Substitutions in an antibody Fv directed at a DUF892 family protein

The target is a DUF892 family protein from Bradyrhizobium: MLIQAEKDVVEQMLSSLAISLLQNRVAPSYEQVMHHFGLACERAGLIATEEVAVRILKRVSSEINEAQSVLEFIGRGADLLH

The starting Fv, numbered sequentially along each chain, is: VH: QVQLQESGPGLVKPSETLSLTCTVSGGSISSGGYYWGWIRQPPGKGLEWIGSINSSGTTYYNPSLKSRVTISVDTSKNQFSLKMNSMTAADTAVYYCARAETDYLLLFSVPLSMAIDYWGQGTLVTVSS VL: QSALTQPPSVSGAPGQRVAISCTGSSANVAAQDDVHWYQQLPRTAPKLLIYGNDKRPSGVPDRFSGSQSGTSASLVITGLQPEDEADYFCQSLRIMKATLVFGTGTKVTVL

Computed backbone of the complex, before any changes:
């Protein structure tokens, strides 16, 4: 299960990825996703290890897969920003 | 049923370039969700991943080999290829091509898991003068 | 080069249980999730034996089982058979580098 700091990273990742899709209209690159992950971990006070990456990115993937459309995903990301 | 077959020379001289091709049958390289990879095994030793490529041309390489390796895909021929420069005796190995089923984050850009579900038969490449 | 550490060899008599560990040496190589196992019979290509830590592809007998705990994964063979004599490799993905990492390999000998 995720601790609170890890939940915060998941929320930040979802927001950052949704904004990136909205602004760029293309899927973010691997390097862009890892950059967002590194920044979100830094803000949450987590060290970005493979163990942390496994938990967080798999949860982010689960949240994205539950969305039925790109618009729903962007909407979830916008809600997390407030 | 997917089958993979390596082709290329079995003997390479030191300092020359290895060039191998993997022909895919029973499936399409253009299908999403897969990476197509090269793995090698020196005689009597373990497995070493060389690199992988997806149908869009996105590549990842073993950092220890990256400076001398190029992997490419030709979707029209349903093939992918390995080139490895500056071969030495330490590069003598059985070379396998492989398919990895990949679980992705977002639109195929971030692999989260790669499980190799099909292996070629392997081809021995000997580096000798 | 990062590797997953496995014992070089294990052995057992027919019918016995053997276990093979697969351990990451640092936070950059974690056997935490999605560890896959391959069986390599003598003079053949490897074959997928276990995927996603504990799942068996069709055709793999249920005497092969996988598990994961903490930073280590384990392959267990119960009811050891002569045909199980092979090399076994674990493998994971370094998600932050998109690189495949294999274990050092374990030879199983049936006595």
């Amino acid at each position: 299960m995720l601790i609170q700091a890890e939940k915060d990273v998941v929320e930040q990742m979802l927001s950052s990825l949704a904004i990136s899709l909205l602004q760029n209209r293309v899927a973010p690159s691997y390097e862009q996703v890892m950059h967002h992950f590194g920044l979100a971990c830094e803000r949450a006070g987590l060290i970005a290890t493979e163990e942390v990456a496994v938990r967080i990115l798999k949860r982010v993937s689960s949240e994205i897969n539950e969305a039925q459309s790109v618009l729903e995903f962007i909407g979830r990301g916008a809600d997390l920003l407030h | 049923q997917v089958q993979l077959q390596e082709s290329g020379p079995g003997l390479v001289k030191p300092s020359e370039t290895l060039s191998l091709t993997c022909t895919v049958s029973g499936g399409s390289i253009s299908s999403g969700g897969y990476y197509w990879g090269w793995i090698r095994q020196p005689p009597g030793k373990g497995l070493e991943w060389i690199g992988s490529i997806n149908s869009s041309g996105t590549t990842y390489y073993n950092p220890s080999l990256k400076s001398r390796v190029t992997i490419s895909v030709d979707t029209s021929k349903n093939q992918f290829s390995l080139k490895m420069n500056s071969m030495t005796a330490a590069d003598t190995a059985v070379y396998y091509c492989a398919r990895a089923e990949t679980d992705y984050l977002l639109l195929f850009s971030v692999p989260l898991s790669m499980a190799i579900d099909y292996w070629g038969q392997g081809t021995l490449v000997t580096v000798s003068s | 080069q990062s590797a997953l550490t496995q014992p070089p060899s294990v052995s057992g008599a027919p019918g016995q249980r053997v276990a093979i560990s697969c351990t990451g040496s640092s936070a950059n190589v974690a056997a935490q999730d999605d560890v896959h196992w391959y069986q390599q019979l003598p003079r053949t290509a490897p074959k997928l034996l276990i995927y996603g830590n504990d799942k068996r592809p069709s055709g793999v007998p249920d005497r092969f089982s996988g598990s994961q705990s903490g930073t280590s994964a384990s392959l267990v063979i119960t009811g050891l058979q002569p045909e199980d004599e092979a090399d076994y490799f674990c493998q994971s993905l370094r998600i932050m580098k998109a690189t495949l990492v294999f274990g050092t390999g374990t030879k199983v000998t049936v006595l």

All structures and binding effects described here are computed predictions, and none has been measured experimentally.

Design 1. VH Leu105 to Met and VL Asp33 to Gln increase predicted affinity, making this design the incumbent, or best so far. VH Met105 keeps leucine's packing against target Val60, Ser61 and Ile64 and also reaches Leu57. VL Gln33 replaces a marginally engaged aspartate, hydrogen bonding to target Glu50 and resting against Val54. Either substitution could account for the gain.

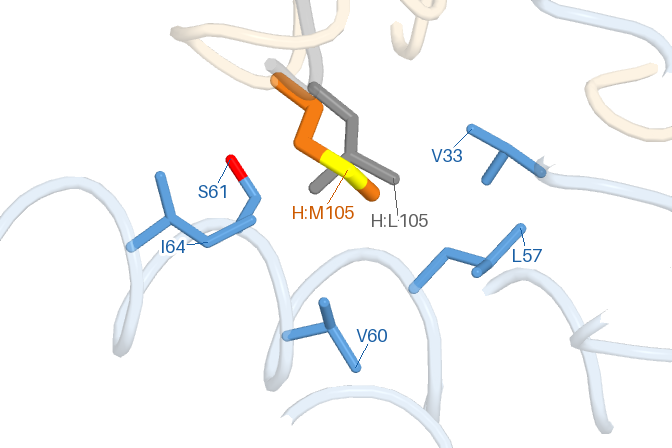
VH Leu105 to Met, with the old side chain gray, the new one orange, and target Val33, Leu57, Val60, Ser61 and Ile64 blue. Only one of the repeated predictions is pictured each time, with dashes for its possible hydrogen bonds; the text counts only contacts that most of the models share.

Design 2. With VH Tyr60 to Arg and VH Leu106 to Ala, the modelled interaction gets stronger, and both are carried forward. Arginine preserves tyrosine's packing against target Tyr30 while its positive charge pairs with target Glu31, a plausible source of the improvement. Alanine gives up leucine's packing against target Asn65, but neighbouring VH Leu107 now meets target Val70.

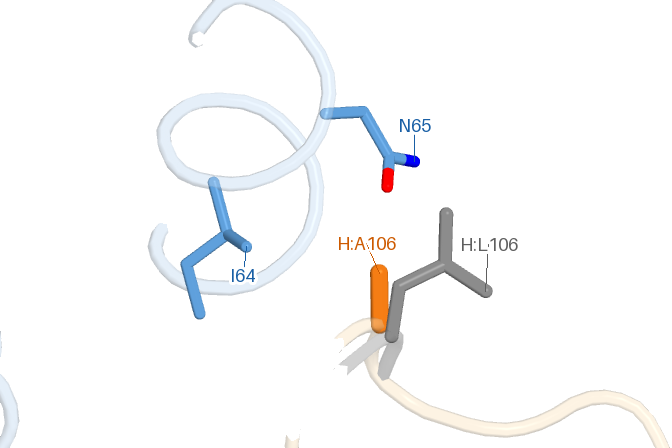
VH Leu106 to Ala, beside target Ile64 and Asn65.

Design 3. VL Ala27 to Leu and VL Leu93 to Arg sharply decrease predicted affinity, so the incumbent stands. Neither position does more than graze the target, before or after. The losses appear in CDR-H3, where VH Met105, Phe108 and Val110 part from target Leu57, Leu21 and Tyr30 respectively, suggesting an indirect effect on how the loops sit.

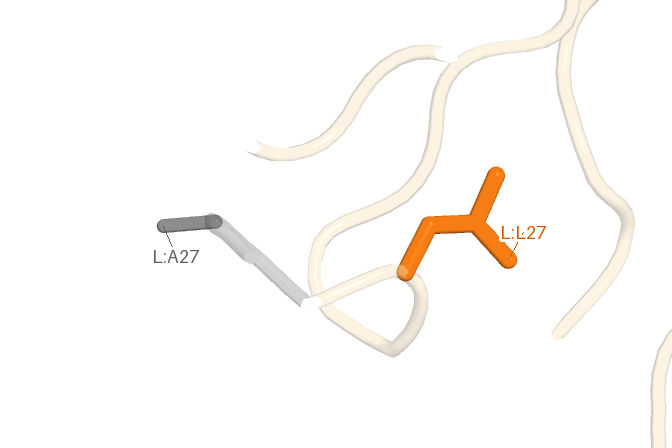
VL Ala27 to Leu, with the old binder laid onto the new pose and no target residue near enough to draw.

Design 4. VL Arg94 to Phe and VL Ala98 to Val leave predicted affinity essentially unchanged and are not adopted. Phenylalanine lies against target Glu50, which arginine only brushed. Valine still contacts target Tyr30, but the backbone hydrogen bonds from VL positions 97 and 98 to that residue disappear. Added packing and lost bonding may roughly cancel.

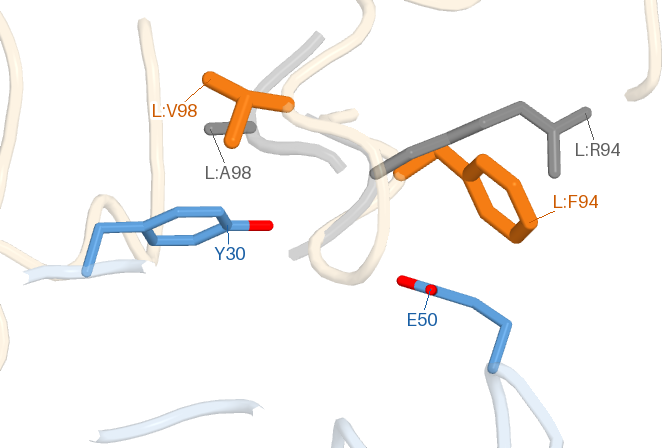
VL Ala98 to Val and Arg94 to Phe, with target Tyr30 and Glu50.

Design 5. After VL Arg94 to Asn and VL Lys97 to Trp, the modelled interaction gets weaker, and the pair is dropped. Asparagine gains a hydrogen bond to target Glu50, but tryptophan lacks lysine's backbone bond to target Tyr30. VL Ile95 also loses its backbone bonds to those residues, so the local gain seems to come with a disturbed CDR-L3.

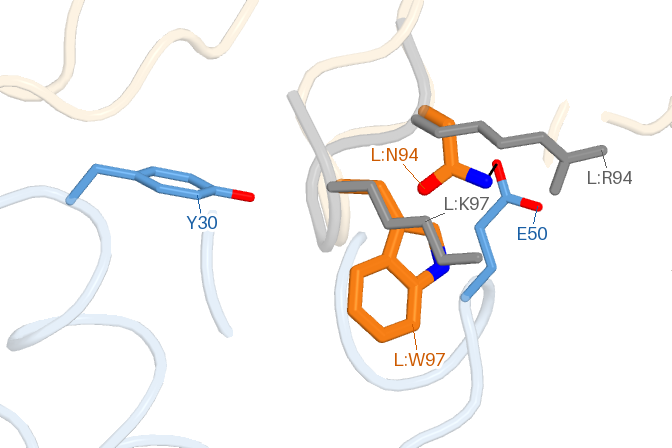
VL Arg94 to Asn and Lys97 to Trp, with target Tyr30 and Glu50.

Design 6. VL Gln32 to Gly and VL Arg94 to Ile strengthen the modelled interaction, giving a new incumbent. The hydrogen bond from VL position 32 to target Lys58 uses the binder's backbone and survives removal of the side chain. Isoleucine settles against target Glu50, but phenylalanine and asparagine did so too, so that contact alone does not explain the gain.

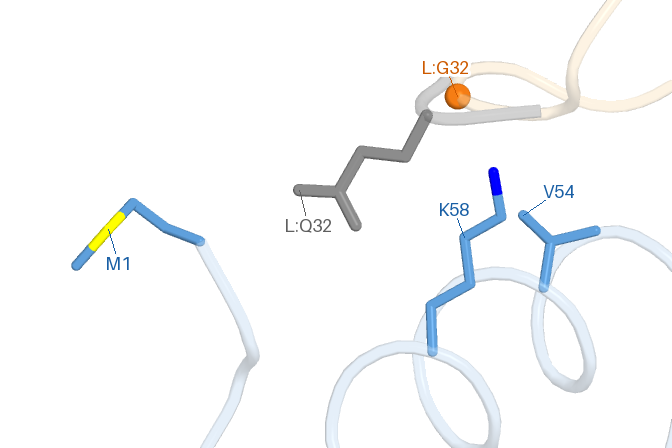
VL Gln32 to Gly, with target Met1, Val54 and Lys58.

Design 7. With VH Leu112 to Ile and VL Ala31 to Ile, predicted affinity stays about level, and the incumbent remains. VH position 112 loses faint contact with target Leu57 and Ser61, while VL position 31 still only skims target Val54. New backbone hydrogen bonds from VL Ala27 to target Glu50 and Glu51 may offset reduced packing by VH Met105.

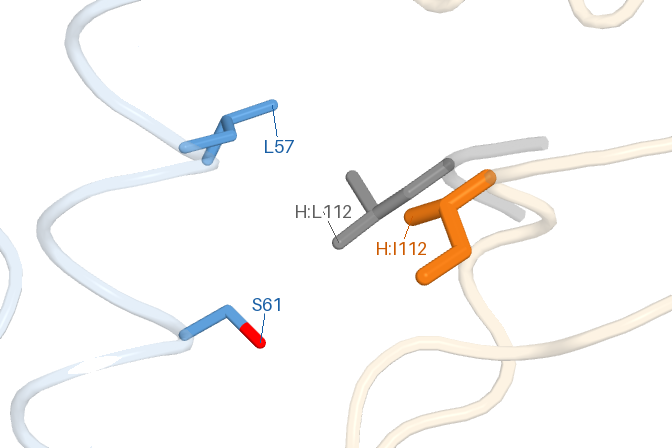
VH Leu112 to Ile, near target Leu57 and Ser61.

Design 8. VL Ala27 to Ser and VL Ile95 to Pro make the modelled interaction much weaker and are discarded. No reliable binding arrangement emerges. In the incumbent, VL Ala27 is peripheral, whereas VL Ile95 rests on target Val54 and bonds through its backbone to Tyr30 and Glu50. Proline, which constrains the backbone and lacks an amide hydrogen, probably suits that role poorly.

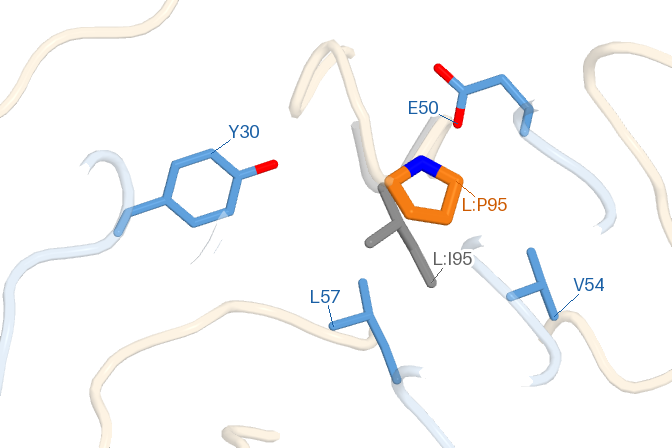
VL Ile95 to Pro, with target Tyr30, Glu50, Val54 and Leu57.

Design 9. Combining VH Val110 to Ile with VL Ile95 to Asn greatly decreases predicted affinity, and neither is kept. The complex is again too uncertain for new contacts to be read. Polar asparagine may be a poor partner for target Val54, though the larger isoleucine could also crowd target Tyr30 and Val33, where VH Val110 normally sits.

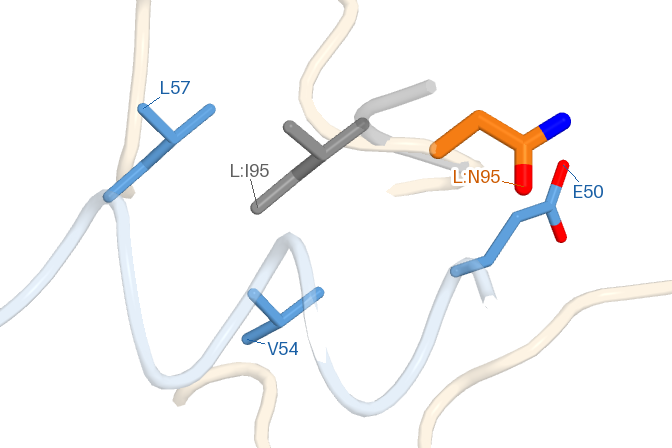
VL Ile95 to Asn, with target Glu50, Val54 and Leu57.

Design 10. VH Arg60 to Asn and VL Ile95 to Ala yield a far weaker modelled interaction, leaving the incumbent in place. The shorter, neutral asparagine forfeits the salt bridge to target Glu31 and the packing against Tyr30. Alanine keeps the backbone bond to target Glu50 but releases Tyr30 and Val54. New contacts from VH Ser109 to target Pro28 and Ser29 evidently do not compensate.

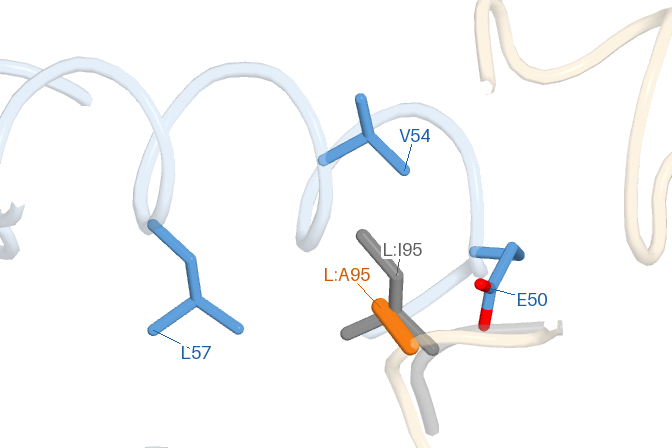
VL Ile95 to Ala, with target Glu50, Val54 and Leu57.

Design 11. With VH Phe108 to Leu and VH Ser109 to Asp, predicted affinity decreases, and both are set aside. Phenylalanine spans a hydrophobic patch of target Leu17, Leu21, Pro28, Ile64 and Phe73, whereas leucine reaches only target Leu17, Ala27 and Pro28. Aspartate finds no stable partner where serine brushed target Tyr30. VH Arg60 also loses its salt bridge, which may contribute.

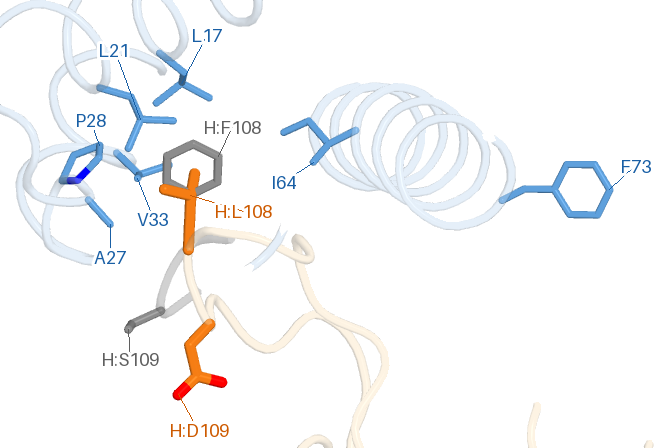
VH Phe108 to Leu and Ser109 to Asp, with target residues including Leu17, Leu21, Ala27 and Pro28.

Design 12. VH Phe108 to Val and VL Ile95 to Ala cause a large decrease in predicted affinity and are rejected. Valine leaves most of the hydrophobic patch, touching target Pro28 and Val33. Alanine again lets go of target Tyr30 and Val54, and the salt bridge from VL Asp34 to target Lys58 breaks. The recurring pattern implicates VL Ile95, although it is never changed alone.

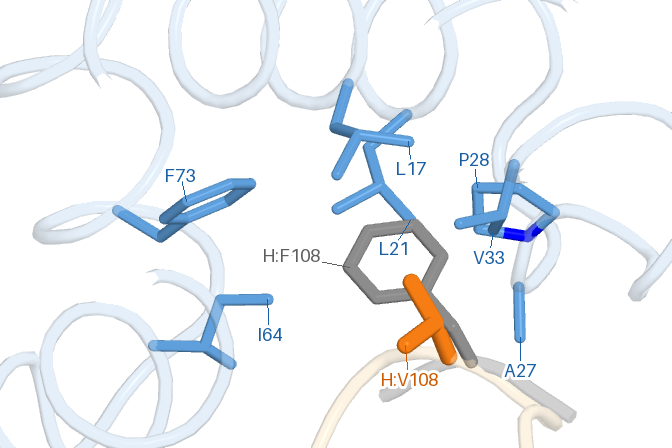
VH Phe108 to Val, with target residues including Leu21, Pro28, Val33 and Phe73.

Design 13. With VH Phe108 to Thr and VL Gln33 to Asp, the modelled interaction gets stronger, and this design becomes the incumbent. Threonine exchanges the hydrophobic patch for target Val33, while the restored aspartate trades target Val54 for the like-charged Glu50. These contacts do not explain the gain. CDR-H3 may be better seated, since VH Met105 now reaches target Val33 and the VH Ala106 backbone bonds to target Ser61.

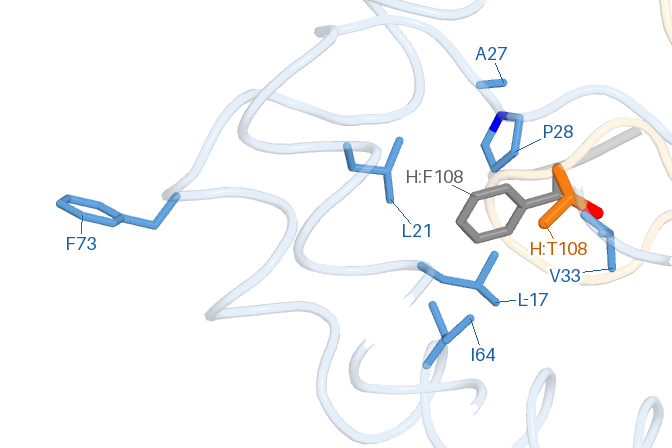
VH Phe108 to Thr, with target residues including Leu21, Pro28, Val33 and Ile64.

Design 14. VH Leu107 to Glu and VH Ser109 to Leu decrease predicted affinity and are not retained. VH Leu107 lies against target Leu21 and Ile64, a nonpolar surface presumably ill suited to a carboxylate, and glutamate merely grazes target Asn65. VH Leu109, replacing a loosely engaged serine, picks up target Ile64, apparently without making up the difference.

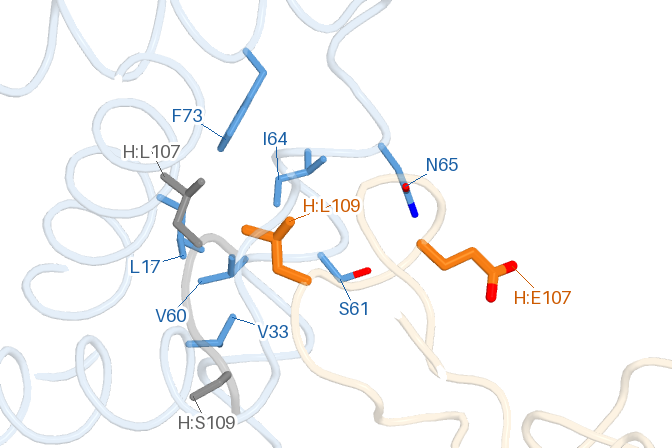
VH Leu107 to Glu and Ser109 to Leu, with the old binder laid onto the new pose near target Ser61, Ile64 and Asn65.

Design 15. VH Leu112 to Thr and VL Leu93 to Ile weaken the modelled interaction greatly, so the incumbent holds. Direct contacts explain little: threonine loses only glancing contact with target Leu57, Lys58 and Ser61, and VL position 93 still just skims target Glu50. However, VH Pro111 leaves target Tyr30, hinting that a hydrophobic neighbour supports this part of CDR-H3.

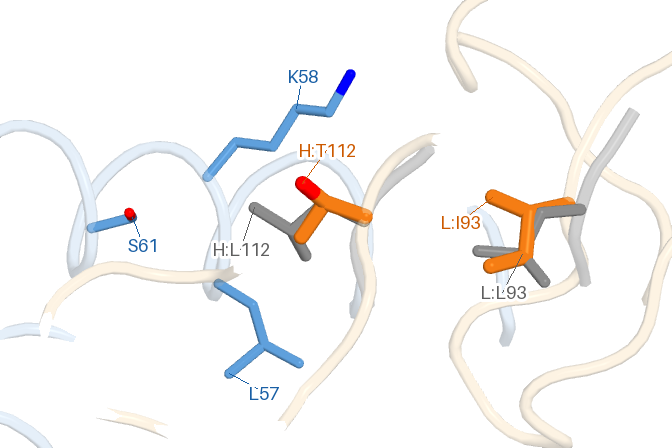
VH Leu112 to Thr and VL Leu93 to Ile, with target Leu57, Lys58 and Ser61.

Design 16. Following VH Ser109 to Ala and VH Leu112 to Arg, predicted affinity decreases steeply, and neither is adopted. Alanine engages more closely than serine, bonding backbone to backbone with target Pro28 and contacting Ser29, while arginine makes no lasting contact. VH Pro111 again leaves target Tyr30, and VH Met105 loses target Val33 and Val60, consistent with a structural role for VH Leu112.

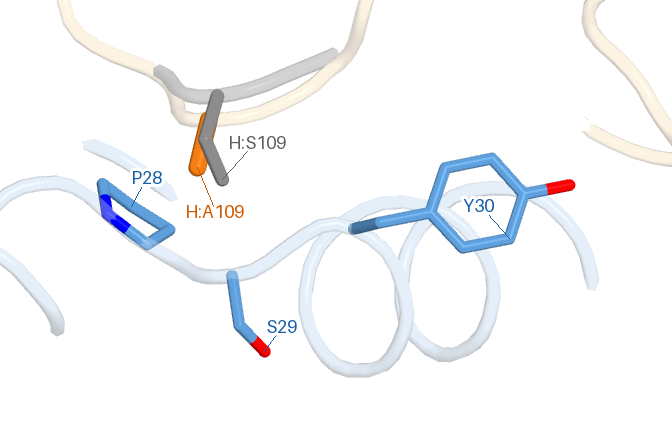
VH Ser109 to Ala, with target Pro28, Ser29 and Tyr30.

Design 17. VL Asp33 to Tyr and VL Ala98 to Gly give a weaker modelled interaction, and the incumbent stays. Tyrosine removes the like charge beside target Glu50 and leans on Val54 instead. Glycine retains the backbone bond to target Tyr30 but has no methyl group to set against it. That loss, together with VL Ala31 leaving target Glu51, may outweigh any electrostatic relief.

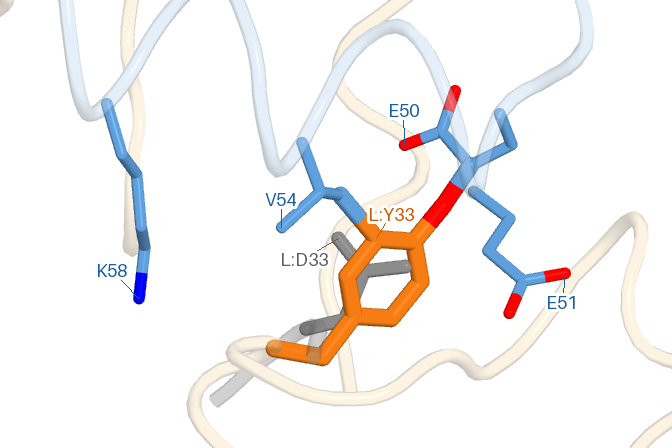
VL Asp33 to Tyr, with target Glu50, Glu51, Val54 and Lys58.

Design 18. With VH Leu107 to Glu and VH Leu112 to Asn, the modelled interaction gets much weaker, and both are discarded. Glutamate keeps target Ile64 but loses Leu21, and asparagine only brushes target Lys58. VH Met105 and Pro111 shed the same contacts as in design 16, again suggesting that a polar residue at VH position 112 unsettles the loop.

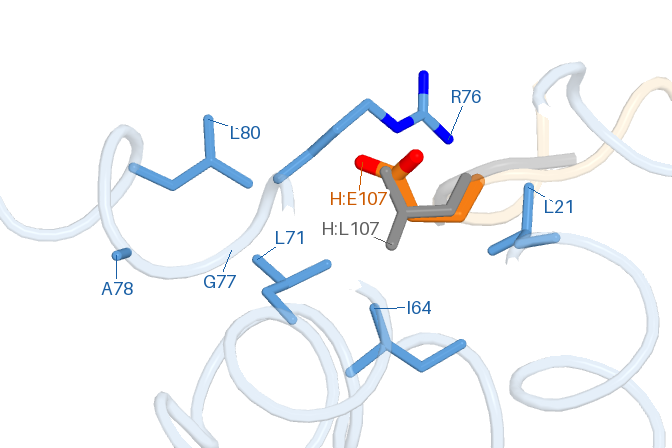
VH Leu107 to Glu, with target residues including Leu21, Ile64, Leu71 and Arg76.

The best design overall is design 13: VH: QVQLQESGPGLVKPSETLSLTCTVSGGSISSGGYYWGWIRQPPGKGLEWIGSINSSGTTRYNPSLKSRVTISVDTSKNQFSLKMNSMTAADTAVYYCARAETDYMALTSVPLSMAIDYWGQGTLVTVSS VL: QSALTQPPSVSGAPGQRVAISCTGSSANVAAGDDVHWYQQLPRTAPKLLIYGNDKRPSGVPDRFSGSQSGTSASLVITGLQPEDEADYFCQSLIIMKATLVFGTGTKVTVL

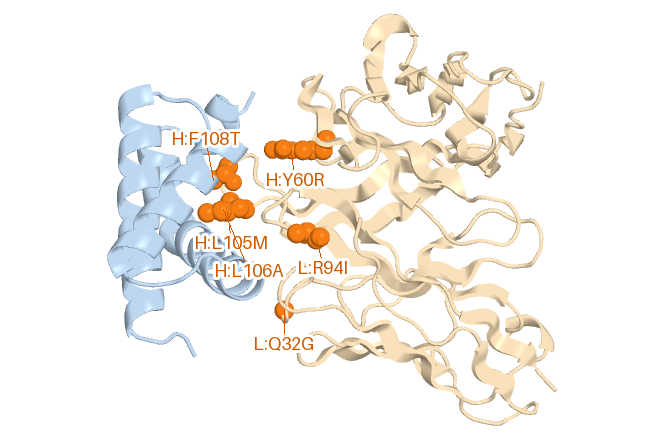
The whole final complex, with the target pale blue, the binder pale orange and side chains that differ from the start as orange spheres.

This design carries VH Arg60, Met105, Ala106 and Thr108 with VL Gly32 and Ile94, while VL position 33 has returned to aspartate. Its interface is confidently modelled, and its predicted affinity is far above that of the start. Because the substitutions come in pairs, individual preferences remain inferences.

The predictions favor a binder that surrounds target Tyr30 and covers the nearby nonpolar helical surface. The backbone of VL residues 95 to 98 supplies hydrogen bonds to target Tyr30 and Glu50, supported by hydrophobic VL Ile95 against target Val54, VL Met96 against target Phe37 and Ala53, and small VL Ala98. In CDR-H3, they favor flexible, nonpolar VH Met105 and hydrophobic VH Leu107, Val110 and Pro111, with leucine or isoleucine at VH position 112; VH position 108 need not be aromatic. Complementary charges pair VH Arg60 with target Glu31 and VL Asp34 with target Lys58.

The predictions argue against proline, asparagine or alanine at VL position 95, polar or charged residues at VH position 112, and glutamate at VH position 107. They also suggest caution with VL Leu93, which hardly meets the target but whose replacements each accompany a large predicted loss.